# Mutations in a minibinder against deoxyribose-phosphate aldolase

The target is deoxyribose-phosphate aldolase from Bacteria candidate phyla.

Target sequence: MKDINQYIDQTILRPDATRGEILAFLEGVSEHRFFAAVVNPCWVPIAASSLSKGIKICSVVGFPLGASSTNTKVFAAEDLVQMGCHEIDMVMNIGKLKDKDFKYVGQEIKAVAKACQGRVVKVIIETCLLTRDEKIAAAKLITENGAHFVKTSTGFSREGAKVEDVRLLRSTVGSDFGVKASGGVRTYAEAVQFIKVGANRIGTSSGAAIMSETQHS

Starting minibinder: QPLPKEAEERLKELGFTEEERKALNERFENSPNEYYEYLRKLMKEKGLKVPPRHQIGNFLSSP

This is the structural model for those sequences.
Amino acid sequence: MKDINQYIDQTILRPDATRGEILAFLEGVSEHRFFAAVVNPCWVPIAASSLSKGIKICSVVGFPLGASSTNTKVFAAEDLVQMGCHEIDMVMNIGKLKDKDFKYVGQEIKAVAKACQGRVVKVIIETCLLTRDEKIAAAKLITENGAHFVKTSTGFSREGAKVEDVRLLRSTVGSDFGVKASGGVRTYAEAVQFIKVGANRIGTSSGAAIMSETQHS
Amino acid sequence: QPLPKEAEERLKELGFTEEERKALNERFENSPNEYYEYLRKLMKEKGLKVPPRHQIGNFLSSP
């Protein structure tokens, strides 16, 4: 697949990542010219000073549990914008969605999107914890409340991206809206398969391994 | 809340009038979807290439 690096949000979200590991990671992002680097919030300033021009900085809000209060998520989003993030991945409140409290979930997405001031907002639904109907309901709320992407998984739960889930999310949100597949994407073949069924972005820590395989195509 | 300074400056550079930017601000405060749909409409009318929903945030917020 041509230019697969432009689909990759290269990711380091380990809680024990050190400054040296973050710097080496950022050098790798610049070398491969991935679309974005995804780092925990405390590393955003280093990413902003270290990445090659044009590469996007992404960080996370309410990650990975989605259960922080709306006000806390809003403050975190504002903080990330001030530090220089171009994209923000928030985790949806999964329990409120399961309660069918669609007003709460929708208003929270809207508040975070407003706090991001026009930056790209991706909403993680944690597909492995949802029924099919819950995935559809969540995706619709996301399209209606100011976000730009629906994203499958944090990478911290029992399961990650599934082809059937990406297909379902694409069909639900339409062709103009973003779909990000994440969690357990390790190979070129997997990344290509997710893109073919509707993903616009791939969240992975295995971007270098994926790029090494492009020499066979 | 008003549009961020970066987006406002970008819209001025692209030829959006003060009235158009005011209407965009009102829609942004009312509904994010109304904002996006109106912005796309105006961009088409001005002959600008319209990025898809998943890209528009980077387009307006990048230098």

All structures and binding outcomes here come from computed models of the complex, not from measurements.

## Round 1: H54I

Our model suggests that H54I severely hinders recognition of the target. In the starting design, H54 on binder helix 4 rests against target residues F149, F177, G178 and N200. With isoleucine there, the binder cannot be placed reliably. A flat ring plausibly fits this partly aromatic patch better than a branched aliphatic group. The starting design remains the incumbent, the best design so far and the parent of the next variant.

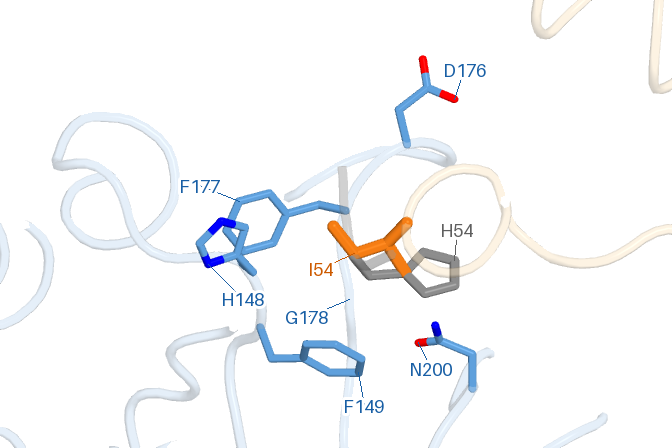
H54I near target F149, F177, G178 and N200, with the old side chain gray, the new one orange and target residues blue. Here and below, any dashes link polar atoms that lie close in one sampled model; a bond that most other predictions lack is treated as absent in the text.

## Round 2: Y36K

Y36K is predicted to leave the binder holding the target far less tightly. Y36, on binder helix 3, donates a hydrogen bond to target D176. Lysine could in principle pair with that acid, yet the variant has no dependable modelled position. Positive charge seems a poor substitute for the tyrosine ring and hydroxyl, and Y36 stays.

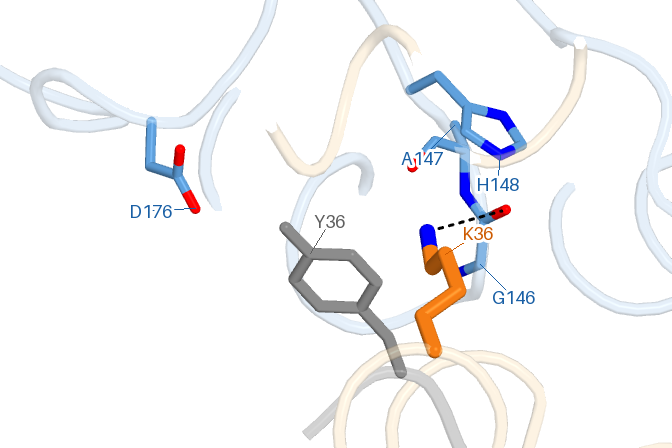
Y36K beside target G146, A147, H148 and D176.

## Round 3: N30K

The N30K variant is expected to bind far more avidly than the incumbent. On binder helix 2, N30 makes a backbone hydrogen bond to target K110, whereas K30 only grazes target K114. This exchange does not explain the gain.

The effect may be indirect, since other contacts also differ in the new model. Binder F28 and N33 engage the target, and binder Y36 bonds to target H148 instead of D176. The N30K variant becomes the incumbent.

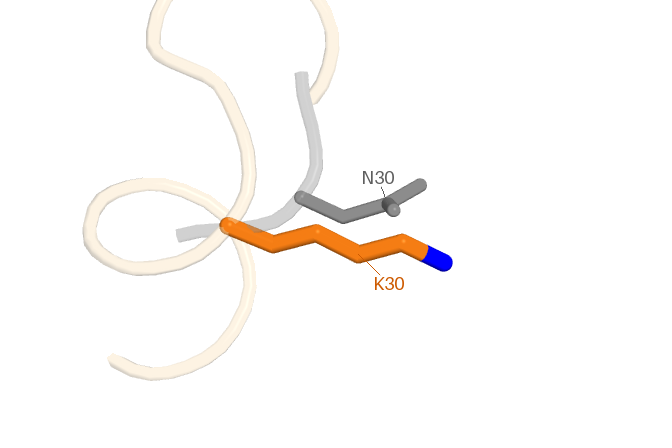
N30K, with no target residue near enough to be drawn.

## Round 4: L3I

The computed outcome of L3I is a complex of about the same stability. L3, in the binder's N-terminal loop, brushes target Q117, and its isomer isoleucine makes no lasting contact. So light a touch apparently matters little in this setting. The incumbent keeps L3.

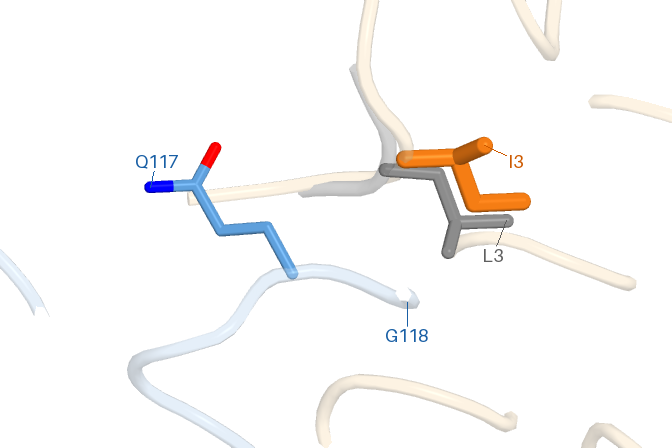
L3I beside target Q117 and G118.

## Round 5: Y36R

Modelling suggests that Y36R greatly impairs recognition of the target. In the incumbent, Y36 both lies against target H148 and hydrogen-bonds to it. Arginine yields no trustworthy arrangement of the complex. Two long, flexible cations have now fared alike here, which points to a need for tyrosine's shape or neutrality. The mutation is dropped.

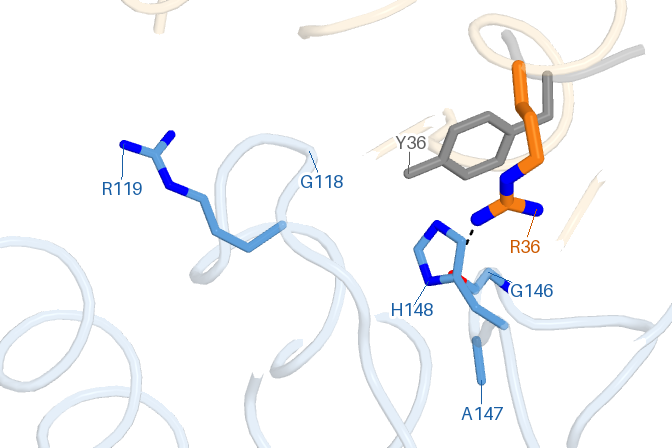
Y36R among target G118, R119, G146 and H148.

## Round 6: F28Y

By prediction, F28Y leaves the binder attached much less tightly. F28, on binder helix 2, nestles against target K114, Q117 and G118. Tyrosine trades that packing for a hydrogen bond to the backbone of target G118. A hydroxyl must shed water to enter an interface, and accommodating it may also displace the ring. F28 is retained.

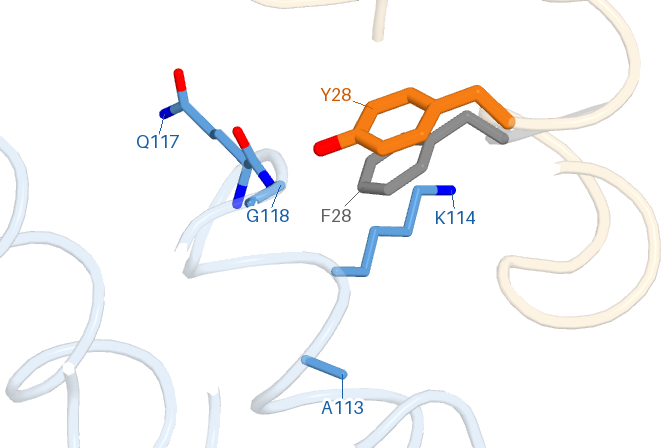
F28Y with target A113, K114, Q117 and G118.

## Round 7: F28L

The F28L variant is predicted to bind less avidly than the incumbent. Leucine keeps the contact with target Q117 but loses those with K114 and G118, while binder P32 picks up target A113. Leucine is nonpolar but presumably too small to cover the surface that phenylalanine spans. The penalty is milder than for tyrosine, but F28 again stays.

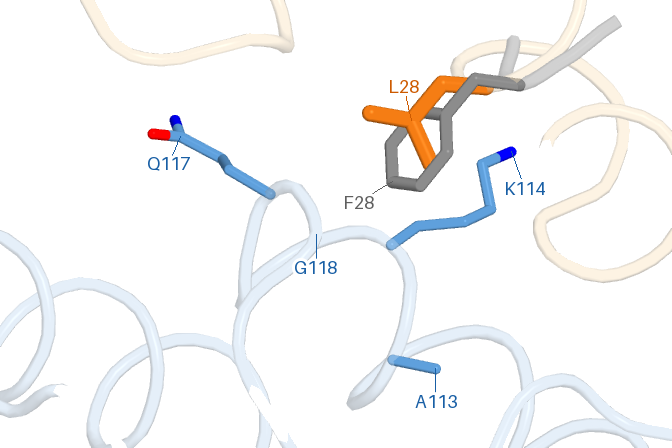
F28L with target A113, K114, Q117 and G118.

## Round 8: H54Y

In the model, H54Y leaves the stability of the complex essentially unchanged. Like histidine, tyrosine sits against target F149, F177, G178 and N200 and shares a main-chain hydrogen bond with D176. A hydrogen bond from binder S62 to target K56 disappears without evident net cost. Set beside H54I, this suggests that the site needs an aromatic ring more than histidine itself. The incumbent stands.

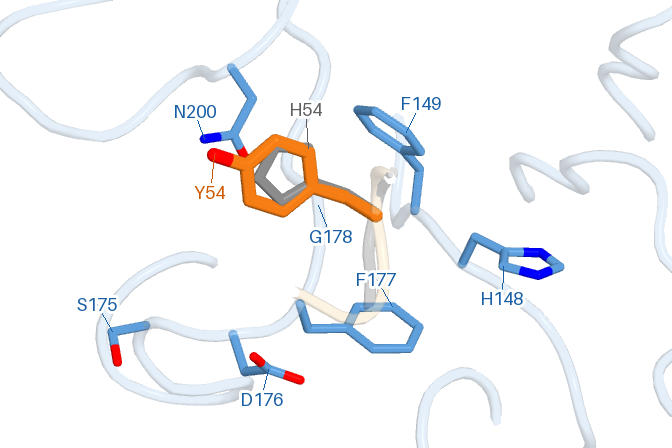
H54Y near target F149, D176, F177, G178 and N200.

## Round 9: K41E

Our model suggests that K41E has no appreciable effect on recognition. The mutation reverses a charge on binder helix 3, but neither side chain has a steady partner on the target, which probably explains the indifference. The incumbent keeps K41.

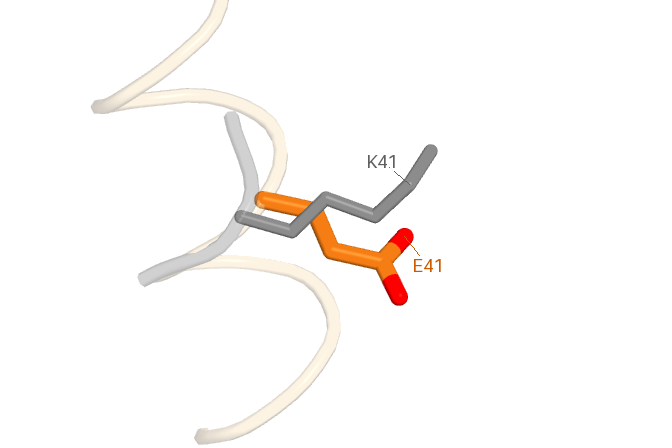
K41E, with no target residue within drawing distance.

## Round 10: L3N and N33S

Together, L3N and N33S are expected to leave binding about as tight as before. N33, on binder helix 3, hydrogen-bonds to the backbone of target T143, E144 and G146 and leans on E144. The shorter serine merely skims T143 and E144, and binder N3 loses the light contact with target Q117.

The binder also shifts. Its F28 moves from target Q117 and G118 to G146, while its E29 switches a backbone hydrogen bond from target K114 to K110 and settles against K114. These new contacts may offset the losses. Neither mutation is kept.

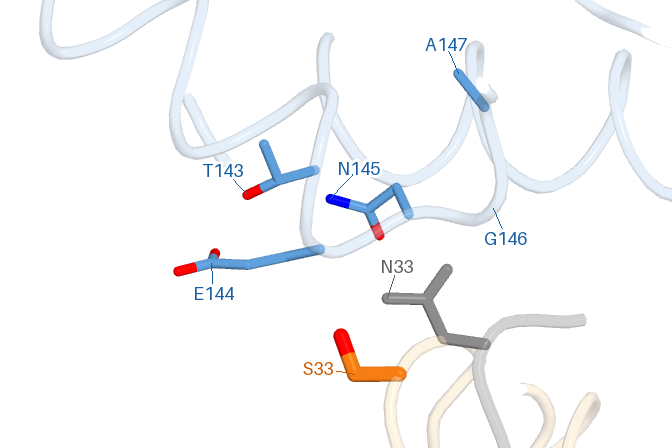
N33S beside target T143, E144, N145 and G146.

## Round 11: G57R

The G57R variant is predicted to bind far less avidly than the incumbent. G57, on binder helix 4, lies just within reach of target G118, V120 and H148. With arginine, the model finds no convincing placement. There is probably little room for a large side chain, and nearby target R119 may repel the added charge. G57 stays.

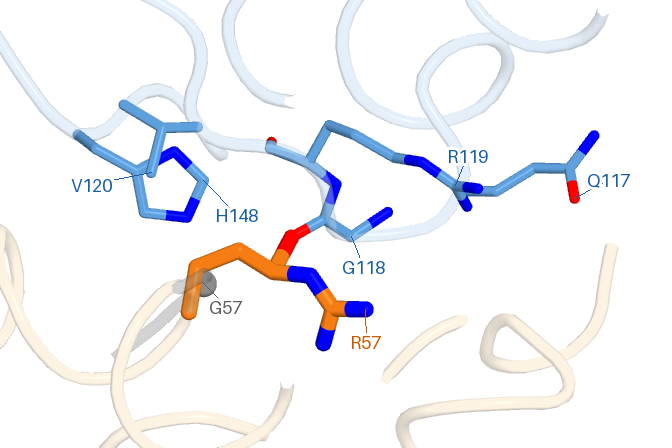
G57R among target G118, R119, V120 and H148.

## Round 12: P4S

The predicted outcome of P4S is a more stable complex. P4, in the binder's N-terminal loop, rests on target Q117 and R119. Serine instead forms a backbone-to-backbone hydrogen bond with Q117, and binder P52 gains contact with target D176. Proline lacks an amide hydrogen and restricts the main chain, so replacing it may free the loop to pair with the target. P4S joins N30K in the incumbent.

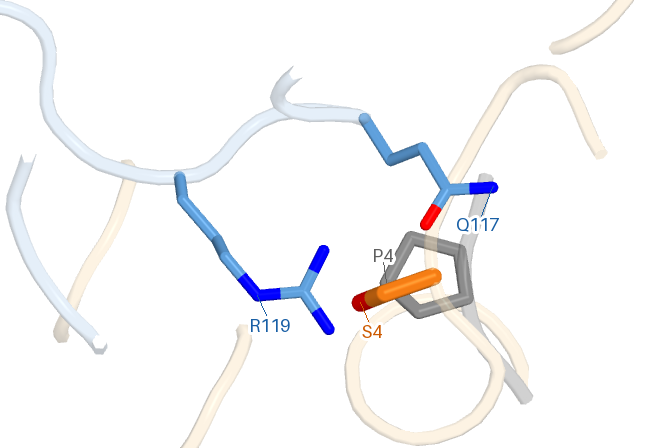
P4S beside target Q117 and R119.

## Round 13: L3G and N33R

Our model suggests that L3G with N33R strongly hinders recognition. Binder G3 loses the faint contacts with target Q117 and G118. Binder R33 gives up asparagine's hydrogen bonds and only grazes target E144.

Much as in round 10, binder F28 moves to target G146 and binder E29 engages target K110 and K114. Here, however, the bond between binder S4 and target Q117 is lost too. Glycine may loosen the loop, or arginine may fit poorly, but their effects cannot be separated. Both are discarded.

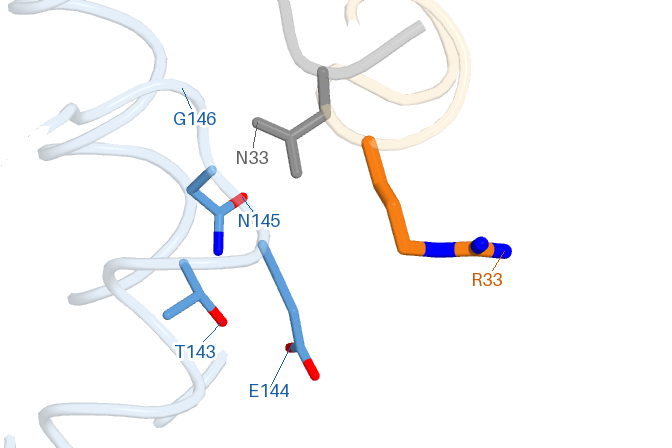
N33R beside target T143, E144, N145 and G146.

## Round 14: S61W

S61W probably leaves the binder less tightly bound, according to the model. S61, in the binder's C-terminal loop, scarcely reaches target K56. Tryptophan lies against target G118 and R119 and hydrogen-bonds to the G118 backbone, but binder P52 loses its contact with target D176. Seating the bulky ring may cost more elsewhere than it gains locally. S61 is retained.

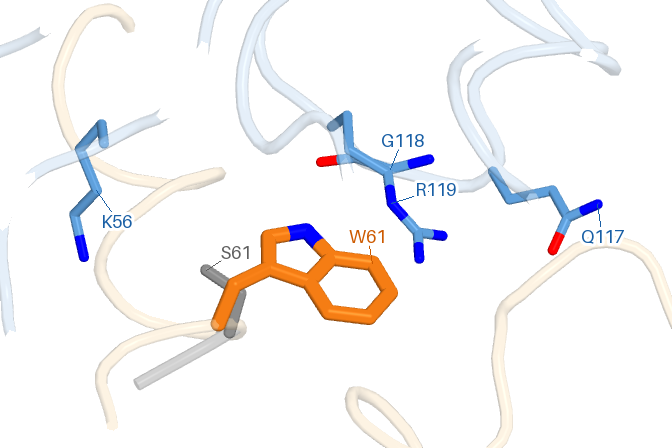
S61W with target K56, Q117, G118 and R119.

## Round 15: P32E and N33Q

The variant carrying P32E and N33Q is expected to bind much less avidly than the incumbent. On binder helix 3, P32 fits against target K110, K114 and G146, next to the hydrogen bonds made by binder N33. The double mutant cannot be positioned with confidence. Glutamate may spoil proline's compact fit, and glutamine may place its amide too far out, though neither is tested alone. The incumbent is unchanged.

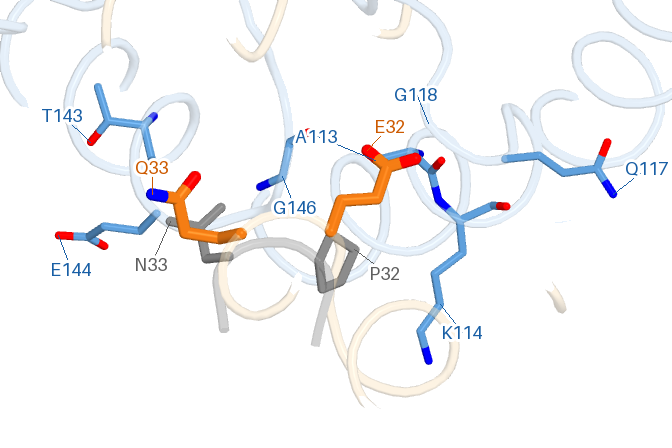
P32E and N33Q laid onto the earlier design's pose, near target K114, T143, E144 and G146.

## Round 16: N58L

The modelled outcome of N58L is a greatly destabilized complex. N58, on binder helix 4, touches target K56 and hydrogen-bonds to target E87. Leucine contacts target F35, K56, E87 and V120, while binder Q1 gains a hydrogen bond to target E78 and contact with A115. Despite this wider packing, leucine probably covers charged groups without offering them a polar partner. N58 stays.

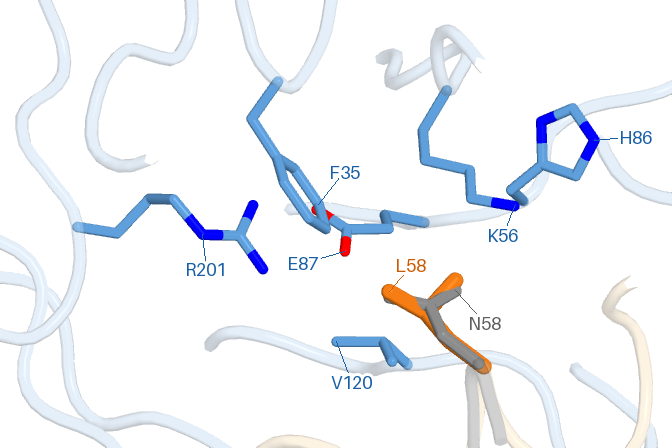
N58L among target F35, K56, E87 and V120.

## Round 17: L3I and K41E

Our model suggests that L3I with K41E enhances recognition of the target. Binder L3 brushes target Q117 and G118, and I3 brushes only Q117. Binder position 41 has no steady contact before or after, so the contacts do not explain the gain. Each mutation was about neutral alone, before P4S was present, and the benefit may depend on their pairing or on the altered loop. Both are carried forward.

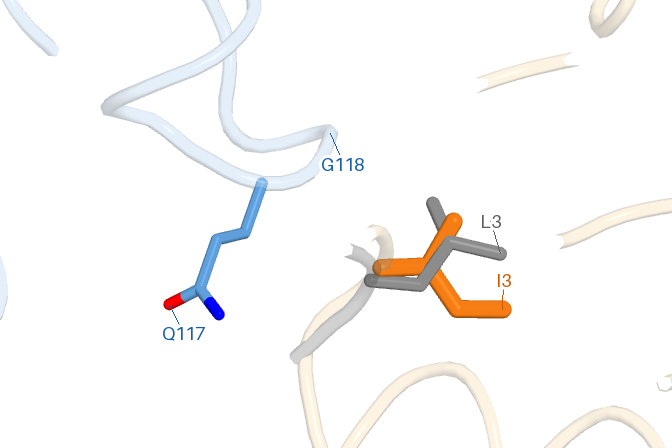
L3I next to target Q117 and G118.

## The design with L3I, P4S, N30K and K41E

The best design of the series carries these four mutations. It has a confidently modelled interface and is predicted to bind far better than the starting design.

Final sequence: QPISKEAEERLKELGFTEEERKALNERFEKSPNEYYEYLRELMKEKGLKVPPRHQIGNFLSSP

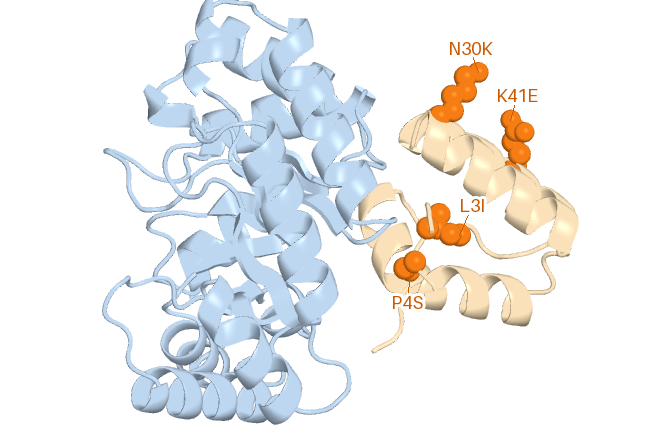
The whole final complex, with the target pale blue, the binder pale orange and the side chains that differ from the start as orange spheres.

## What this target wants from a binder

The predictions favor rings at three binder positions: phenylalanine at 28 against target K114, Q117 and G118; tyrosine at 36 against target H148; and histidine or tyrosine at 54 against target F149 and F177. They also favor asparagine at 58 as a partner for target E87, and serine over proline at 4, where the backbone pairs with target Q117. Lysine at 30, and I3 together with E41, help for reasons their own contacts leave unclear.

Binder P32 and N33 appear worth keeping, although they were changed only in double mutants and one of those tolerated S33. The model also shows salt bridges from binder E6 to target R119 and from binder R40 to target D176, with binder R53 engaging target A147, H148, D176 and F177. None of these three binder positions was varied.

The predictions argue against long cations at binder position 36, isoleucine at 54, an added hydroxyl or a smaller aliphatic group at 28, leucine at 58, and bulky replacements such as arginine at 57 or tryptophan at 61. Added contacts do not ensure better predicted binding when an existing hydrogen bond or close fit is lost in exchange.